# Fitting a minibinder to a bacterial transcriptional regulator

A phenylalanine sits on a β-strand of our target, a bacterial transcriptional regulator, offering a flat aromatic ring for a binder to cover. We start with a 78-residue minibinder and mutate it, building each design on the current lead. Every structure and every verdict on binding here comes from computation, not experiment.

Target sequence: MTERADVVTLTYLVYDSSLESEVMEFLSDFEIRHFTQWLDILGKGGHSEPRLNSHTWPGTNHVVAILADKATEDHLYTLVAHVRKKTPGVGIKAFTVPVLRHS

Starting binder: MEELARRTFRQIDEELDTKVTLVLFQDENGKNYLVLIFTERDLNDDDDDEDVDVFVPEVDPDNEHFQVLKEYILSSNN

Folding the sequences together gives this model.
Amino acid sequence: MTERADVVTLTYLVYDSSLESEVMEFLSDFEIRHFTQWLDILGKGGHSEPRLNSHTWPGTNHVVAILADKATEDHLYTLVAHVRKKTPGVGIKAFTVPVLRHS
Amino acid sequence: MEELARRTFRQIDEELDTKVTLVLFQDENGKNYLVLIFTERDLNDDDDDEDVDVFVPEVDPDNEHFQVLKEYILSSNN
């Protein structure tokens, strides 16, 4: 890991809308102000066959995209691990990609 | 509608082996669509199959975060 705080990655966090307050509190607590959020994203999980005509589809999902340094990225994955332990069965997922260009 | 590019990679921690597939599409008007696919396997559970979750977030072509992801996906043919 680089020791420089100027390394930036992009993290997408996808979570069940029931977690909105917890995610927003996290962003506020860590002073993460530069993010994009998309609300009410439909998700489909589980099987290879879609269940579009059933009412067993999960609730709505939210997406937050964050450009952040490594320390903030580590906090995001700590949040994911924490939520998974606290509320098993409520969906939360994340992925991180390198930034090919810095500003 | 045409698939422009896709990128697949894995993220593995002590509990989950996650395969992330990012697919970028474009329609005939130049509008982009993004599909996020998570394929997860629980490393601590012998009995489980892979779980697949698919999400289609809305895309704003001028959004900084989307543009960064788009550049990453498009670089995958290297």

That ring is the target's Phe95, and the starting binder surrounds it with Phe9, Gln11, Val20, Leu22, Leu36, Phe38 and Leu69. The binder's fourth strand runs alongside the target's Ile41 to Gly46, while its helix lies over the target's Leu10 and Val97.

Design 1. Val56Met is predicted to be helpful and becomes the current lead. Like the valine it replaces, this fourth-strand methionine only grazes the target's Ile41 and Leu42. The gains lie elsewhere: the binder's Leu34 and His65 engage the target's Tyr12, and the binder's Val59 meets the target's Trp38. The benefit may therefore come from a small shift in how the binder sits.

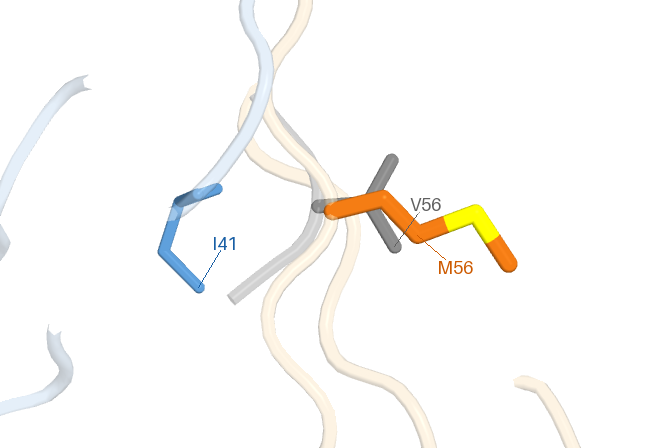
Val56Met beside the target's Ile41, with the old side chain in gray, the new one in orange and target residues in blue. Throughout, dashed lines are the polar contacts of just the one model drawn; the text counts only contacts that most of the models share.

Design 2. With Asp53Ala, predicted affinity falls. The aspartate, also on the fourth strand, lies against the target's Lys93 and forms a salt bridge with it. Alanine makes a backbone hydrogen bond to the target's Lys44, but that apparently cannot repay the lost charge pair.

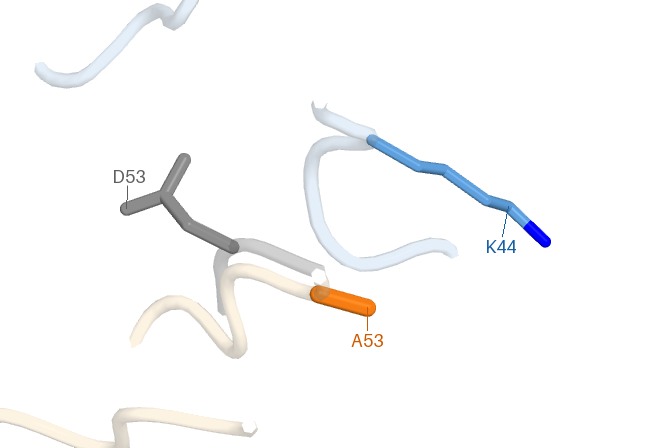
Asp53Ala and the target's Lys44, with the old binder laid onto the new pose.

Design 3. Glu50Val leaves computed binding about level, so the lead stands. This loop glutamate has no lasting partner, and valine merely brushes the target's His47. The salt bridge from the binder's Glu40 to the target's Arg84 disappears at no evident cost.

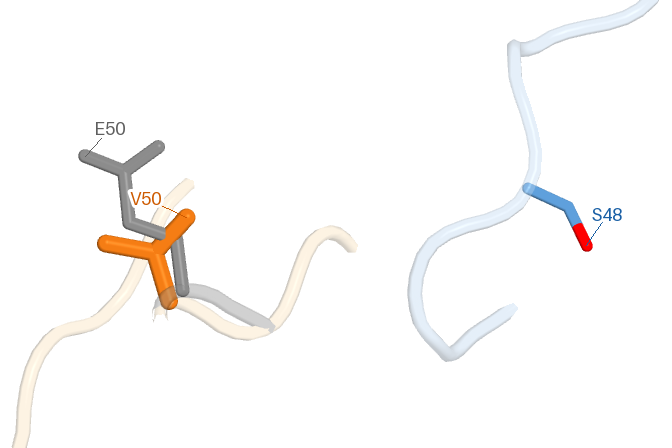
Glu50Val near the target's Ser48.

Design 4. Asp49Phe underperforms in silico. The loop aspartate makes no consistent contact, and phenylalanine only skims the target's Arg51, so the ring probably stays largely exposed. Nearby, the binder's Asp51 loses its hydrogen bond to the target's His47, which may contribute.

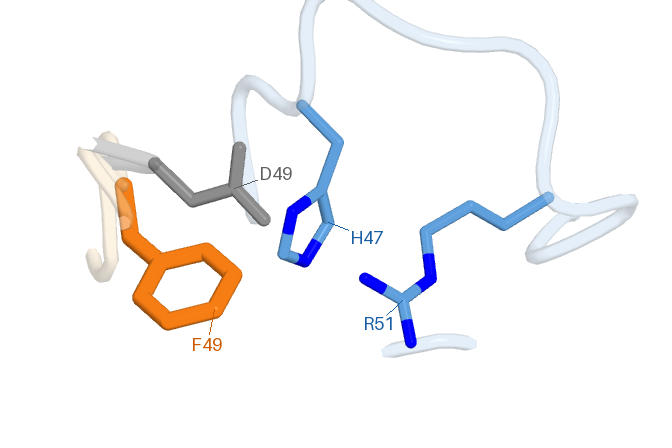
Asp49Phe with the target's His47 and Arg51, the old binder superimposed on the new pose.

Design 5. Computed binding goes down with Asp53Tyr. As with alanine, the backbone bonds to the target's Lys44 while the salt bridge to its Lys93 is lost. A small and a large neutral residue fare alike, suggesting that the negative charge is what counts.

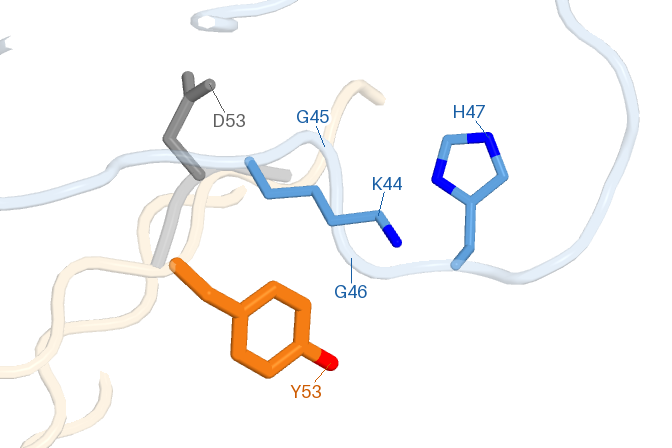
Asp53Tyr beside the target's Lys44, Gly45, Gly46 and His47, with the old binder overlaid on the new pose.

Design 6. Asn63Phe is predicted to be harmful. In the loop before the binder's helix, the asparagine rests against the target's Thr36 and hydrogen-bonds to it. Phenylalanine keeps the touch but cannot make the bond, and the binder's His65 loses its own bond to that threonine. A small polar network seems to have been disrupted.

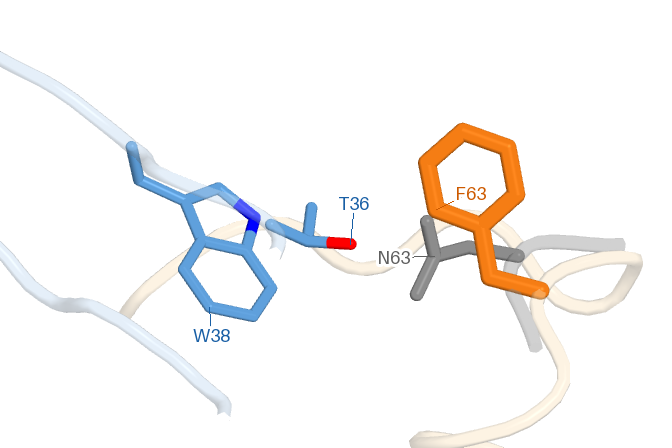
Asn63Phe with the target's Thr36 and Trp38.

Design 7. Predicted affinity falls with Leu36Tyr. The leucine, on the third strand, contacts the target's Phe95, and tyrosine extends that reach to Tyr12, Val14 and Val63. More contact is not necessarily a better fit: the larger ring may crowd this greasy patch or bury its hydroxyl without a partner. The binder's His65 also loses its backbone bond to the target's Tyr12.

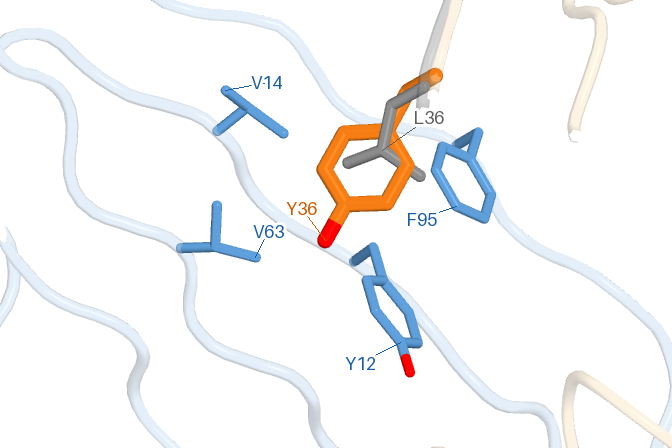
Leu36Tyr among the target's Tyr12, Val14, Val63 and Phe95.

Design 8. Leu16Ile is predicted to be damaging. On the second strand, isoleucine presses against the target's Arg84, which leucine hardly reaches, while the binder's Asp51 eases away from the target's His47. These small changes do not clearly explain the drop.

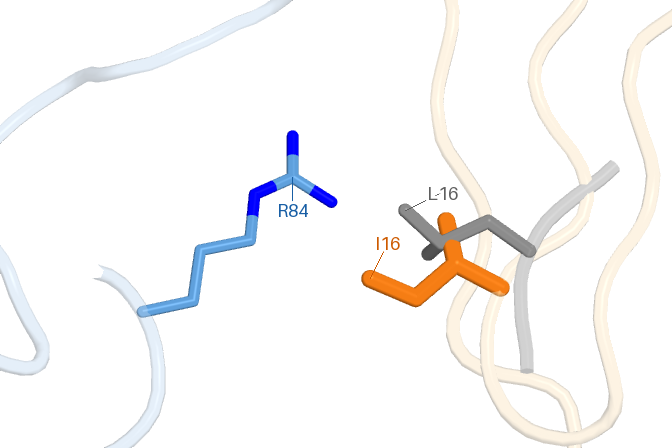
Leu16Ile next to the target's Arg84.

Design 9. Val54Gln is predicted to be harmless, though no improvement, and is not kept. Both residues pair with the target's Lys44 through the backbone, an interaction that needs no particular side chain.

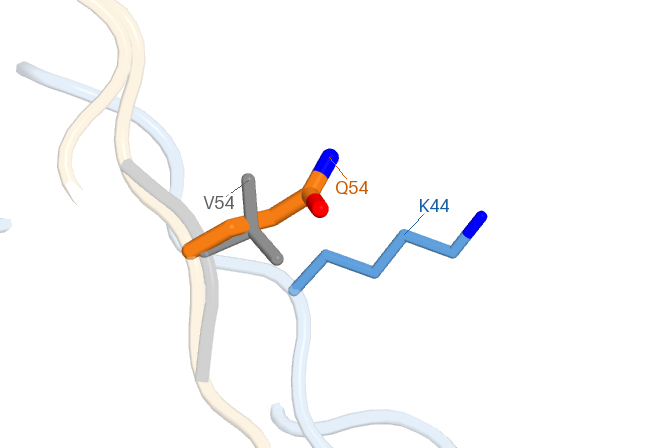
Val54Gln alongside the target's Lys44.

Design 10. Asn63Lys underperforms the current lead in silico. Lysine gives up both the hydrogen bond and the close fit to the target's Thr36, and the binder's His65 slips off the target's Leu10. Polarity alone seems insufficient without asparagine's geometry.

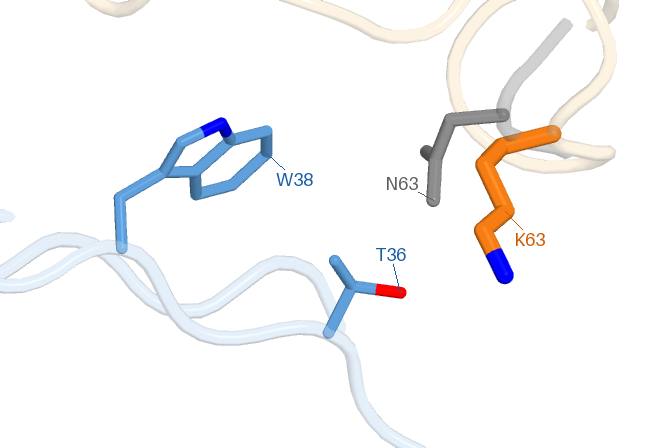
Asn63Lys with the target's Thr36 and Trp38.

Design 11. His65Ser sends computed binding down. From the binder's helix, the histidine nestles among the target's Leu10, His34, Phe35, Thr36, Ala65, Ile66 and Leu67, and hydrogen-bonds to Thr36. Serine retains only glancing contacts, and is probably too short to fill this hollow.

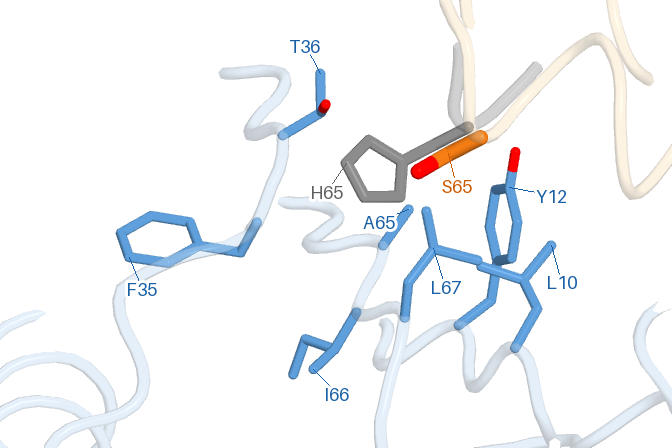
His65Ser amid the target's Leu10, Tyr12, Phe35, Thr36, Ala65, Ile66 and Leu67.

Design 12. Predicted affinity rises with Pro57Met, and this design takes over as the current lead. The fourth-strand proline touches the target's Trp38 and Ile41; methionine keeps both and reaches on to Tyr12 and Val63. The binder's Met56 also gains a backbone hydrogen bond with the target's Leu42. A flexible hydrophobic chain plausibly fills the patch better, while removing proline may let the strand pair more fully.

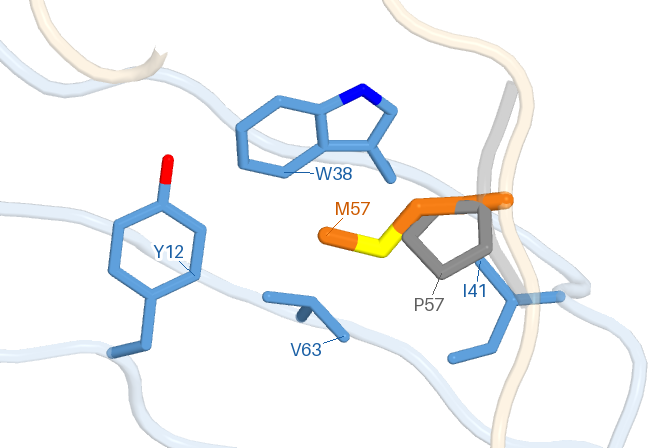
Pro57Met with the target's Tyr12, Trp38, Ile41 and Val63.

Design 13. Glu50Val, now on the lead carrying both methionines, again makes little difference to predicted affinity and is left behind. Valine comes only lightly against the target's His47 and Ser48, as befits a position on the fringe of the interface.

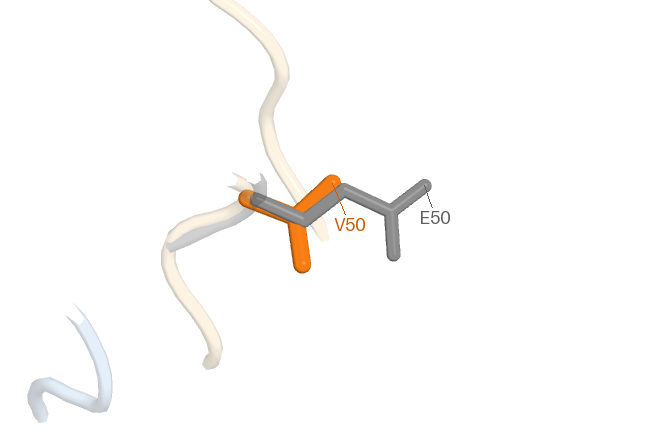
Glu50Val, with no target residue close enough to be drawn.

Design 14. Val54Ile is predicted to be tolerated, without displacing the lead. The backbone bond to the target's Lys44 persists, just as it does with glutamine, and the extra carbon finds no new partner.

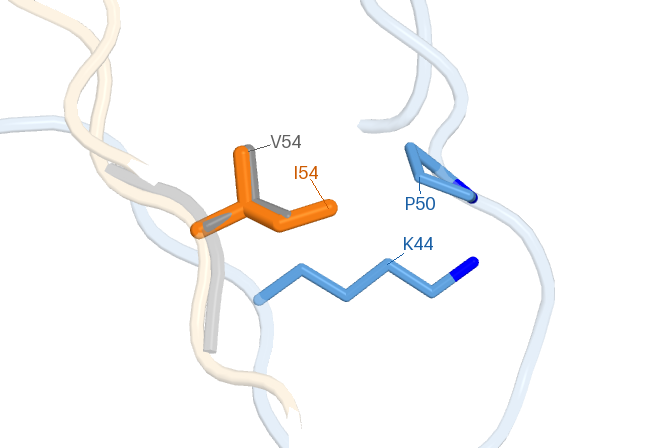
Val54Ile near the target's Lys44 and Pro50.

Design 15. Computed binding holds steady with Val52Thr, so the lead is unchanged. At the start of the fourth strand, valine loosely borders the target's Lys44 to Gly46. The similarly shaped threonine makes a backbone hydrogen bond with the target's Gly46, which brings no clear gain.

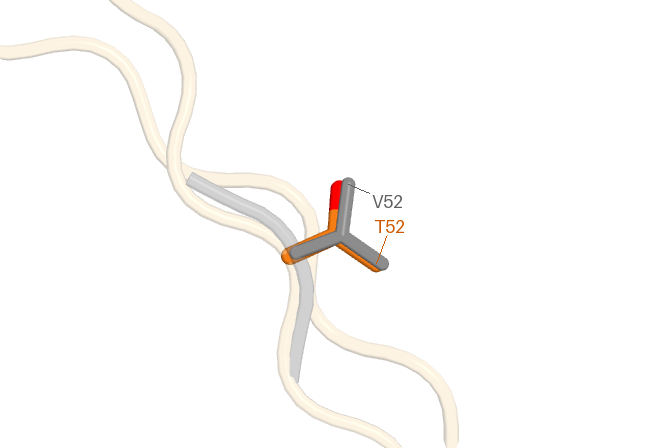
Val52Thr, with no target residue within drawing range.

Design 16. Asn63Ser is predicted to be harmful. The shorter serine loses hold of the target's Thr36, and the binder's Met57 withdraws from the target's Tyr12 and Ile41. Phenylalanine, lysine and serine all forfeit the hydrogen bond to that threonine, making it the likeliest common cause.

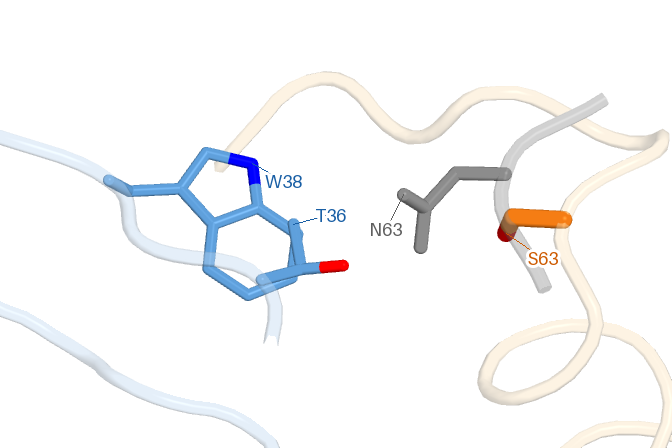
Asn63Ser with the target's Thr36 and Trp38.

Design 17. With Leu34Tyr, predicted affinity falls sharply. The third-strand leucine sits snugly against the target's Tyr12, whereas tyrosine scarcely meets it. The binder's Phe9 also leaves the target's Val97, and its Met56 loses the backbone bond to the target's Leu42. Such scattered losses suggest that the ring does not fit and shifts the binder's sheet.

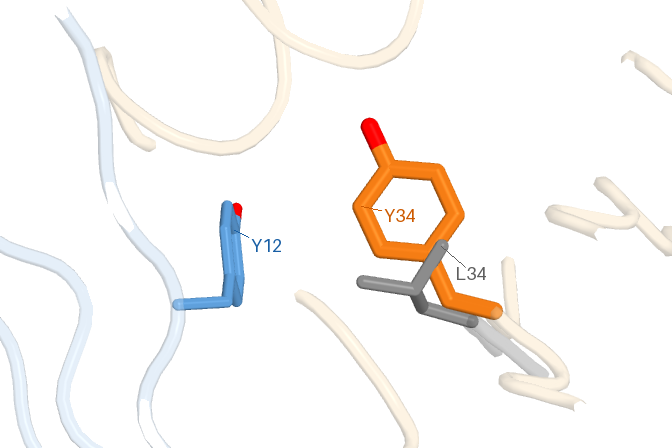
Leu34Tyr beside the target's Tyr12.

Design 18. Leu16Trp performs about as well as the lead in silico and is not adopted. Tryptophan leans on the target's Arg84 more than leucine does, while the binder's Phe55 loses touch with the target's Lys93. Since isoleucine also reaches that arginine, contact there seems to offer little by itself.

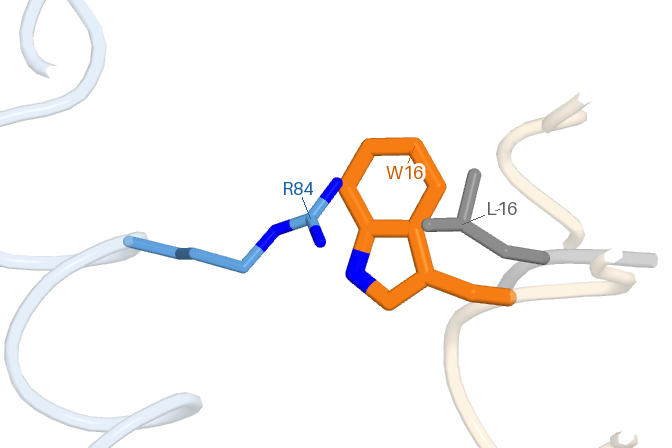
Leu16Trp next to the target's Arg84.

Design 19. Phe38Gln is predicted to be severely damaging. On the third strand, the phenylalanine spans the target's Val14, Lys93 and Phe95, and glutamine retains only Lys93. The binder's Asp53 and Phe55 no longer lie against that lysine, and its Gln11 loses a hydrogen bond to the backbone of the target's Ala94. The ring appears to be a hydrophobic anchor that also positions its neighbors.

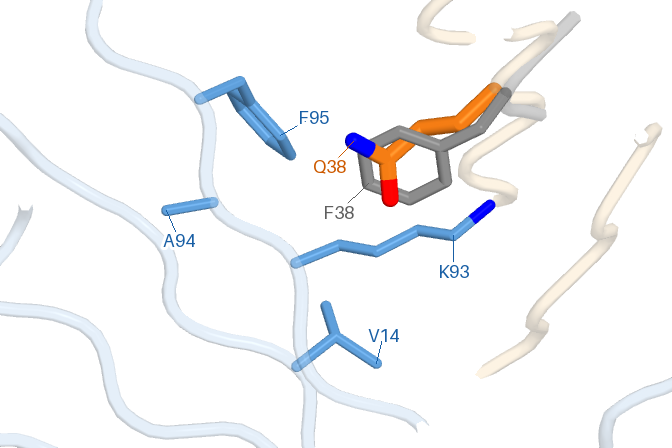
Phe38Gln with the target's Val14, Lys93, Ala94 and Phe95.

The best design overall is Design 12, which carries Val56Met/Pro57Met. Its predicted binding is far better than the starting binder's, and its interface is modelled with confidence.

Final binder: MEELARRTFRQIDEELDTKVTLVLFQDENGKNYLVLIFTERDLNDDDDDEDVDVFMMEVDPDNEHFQVLKEYILSSNN

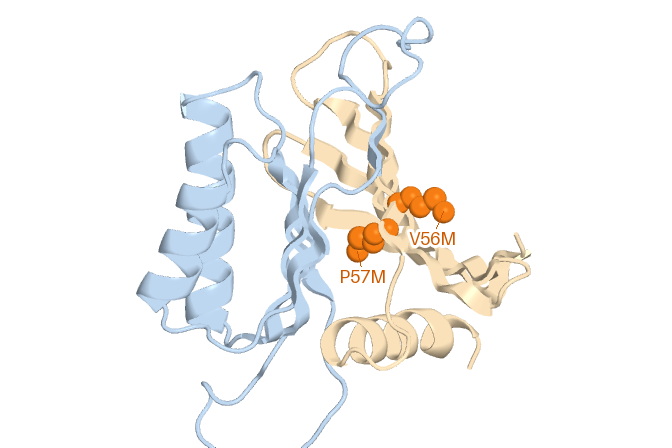
The whole final complex, with the target in pale blue, the binder in pale orange and the side chains that differ from the start as orange spheres.

So what does this target want? The predictions favor a closely fitted hydrophobic face over its Tyr12, Val14 and Phe95. On the binder, that means an aromatic Phe38, leucines at 34 and 36, and a long, flexible Met57, with Met56 helping perhaps indirectly. They also favor well-placed polar groups around that face: the binder's Asp53 for the target's Lys93, and its Asn63 and His65 for the target's Thr36.

Binder positions 50, 52 and 54 accept the substitutions tried but gain nothing in computed binding. The models argue against tyrosine at 34 or 36, phenylalanine at 49 and isoleucine at 16, and against removing the charge at 53, the amide at 63 or the ring at 38 or 65.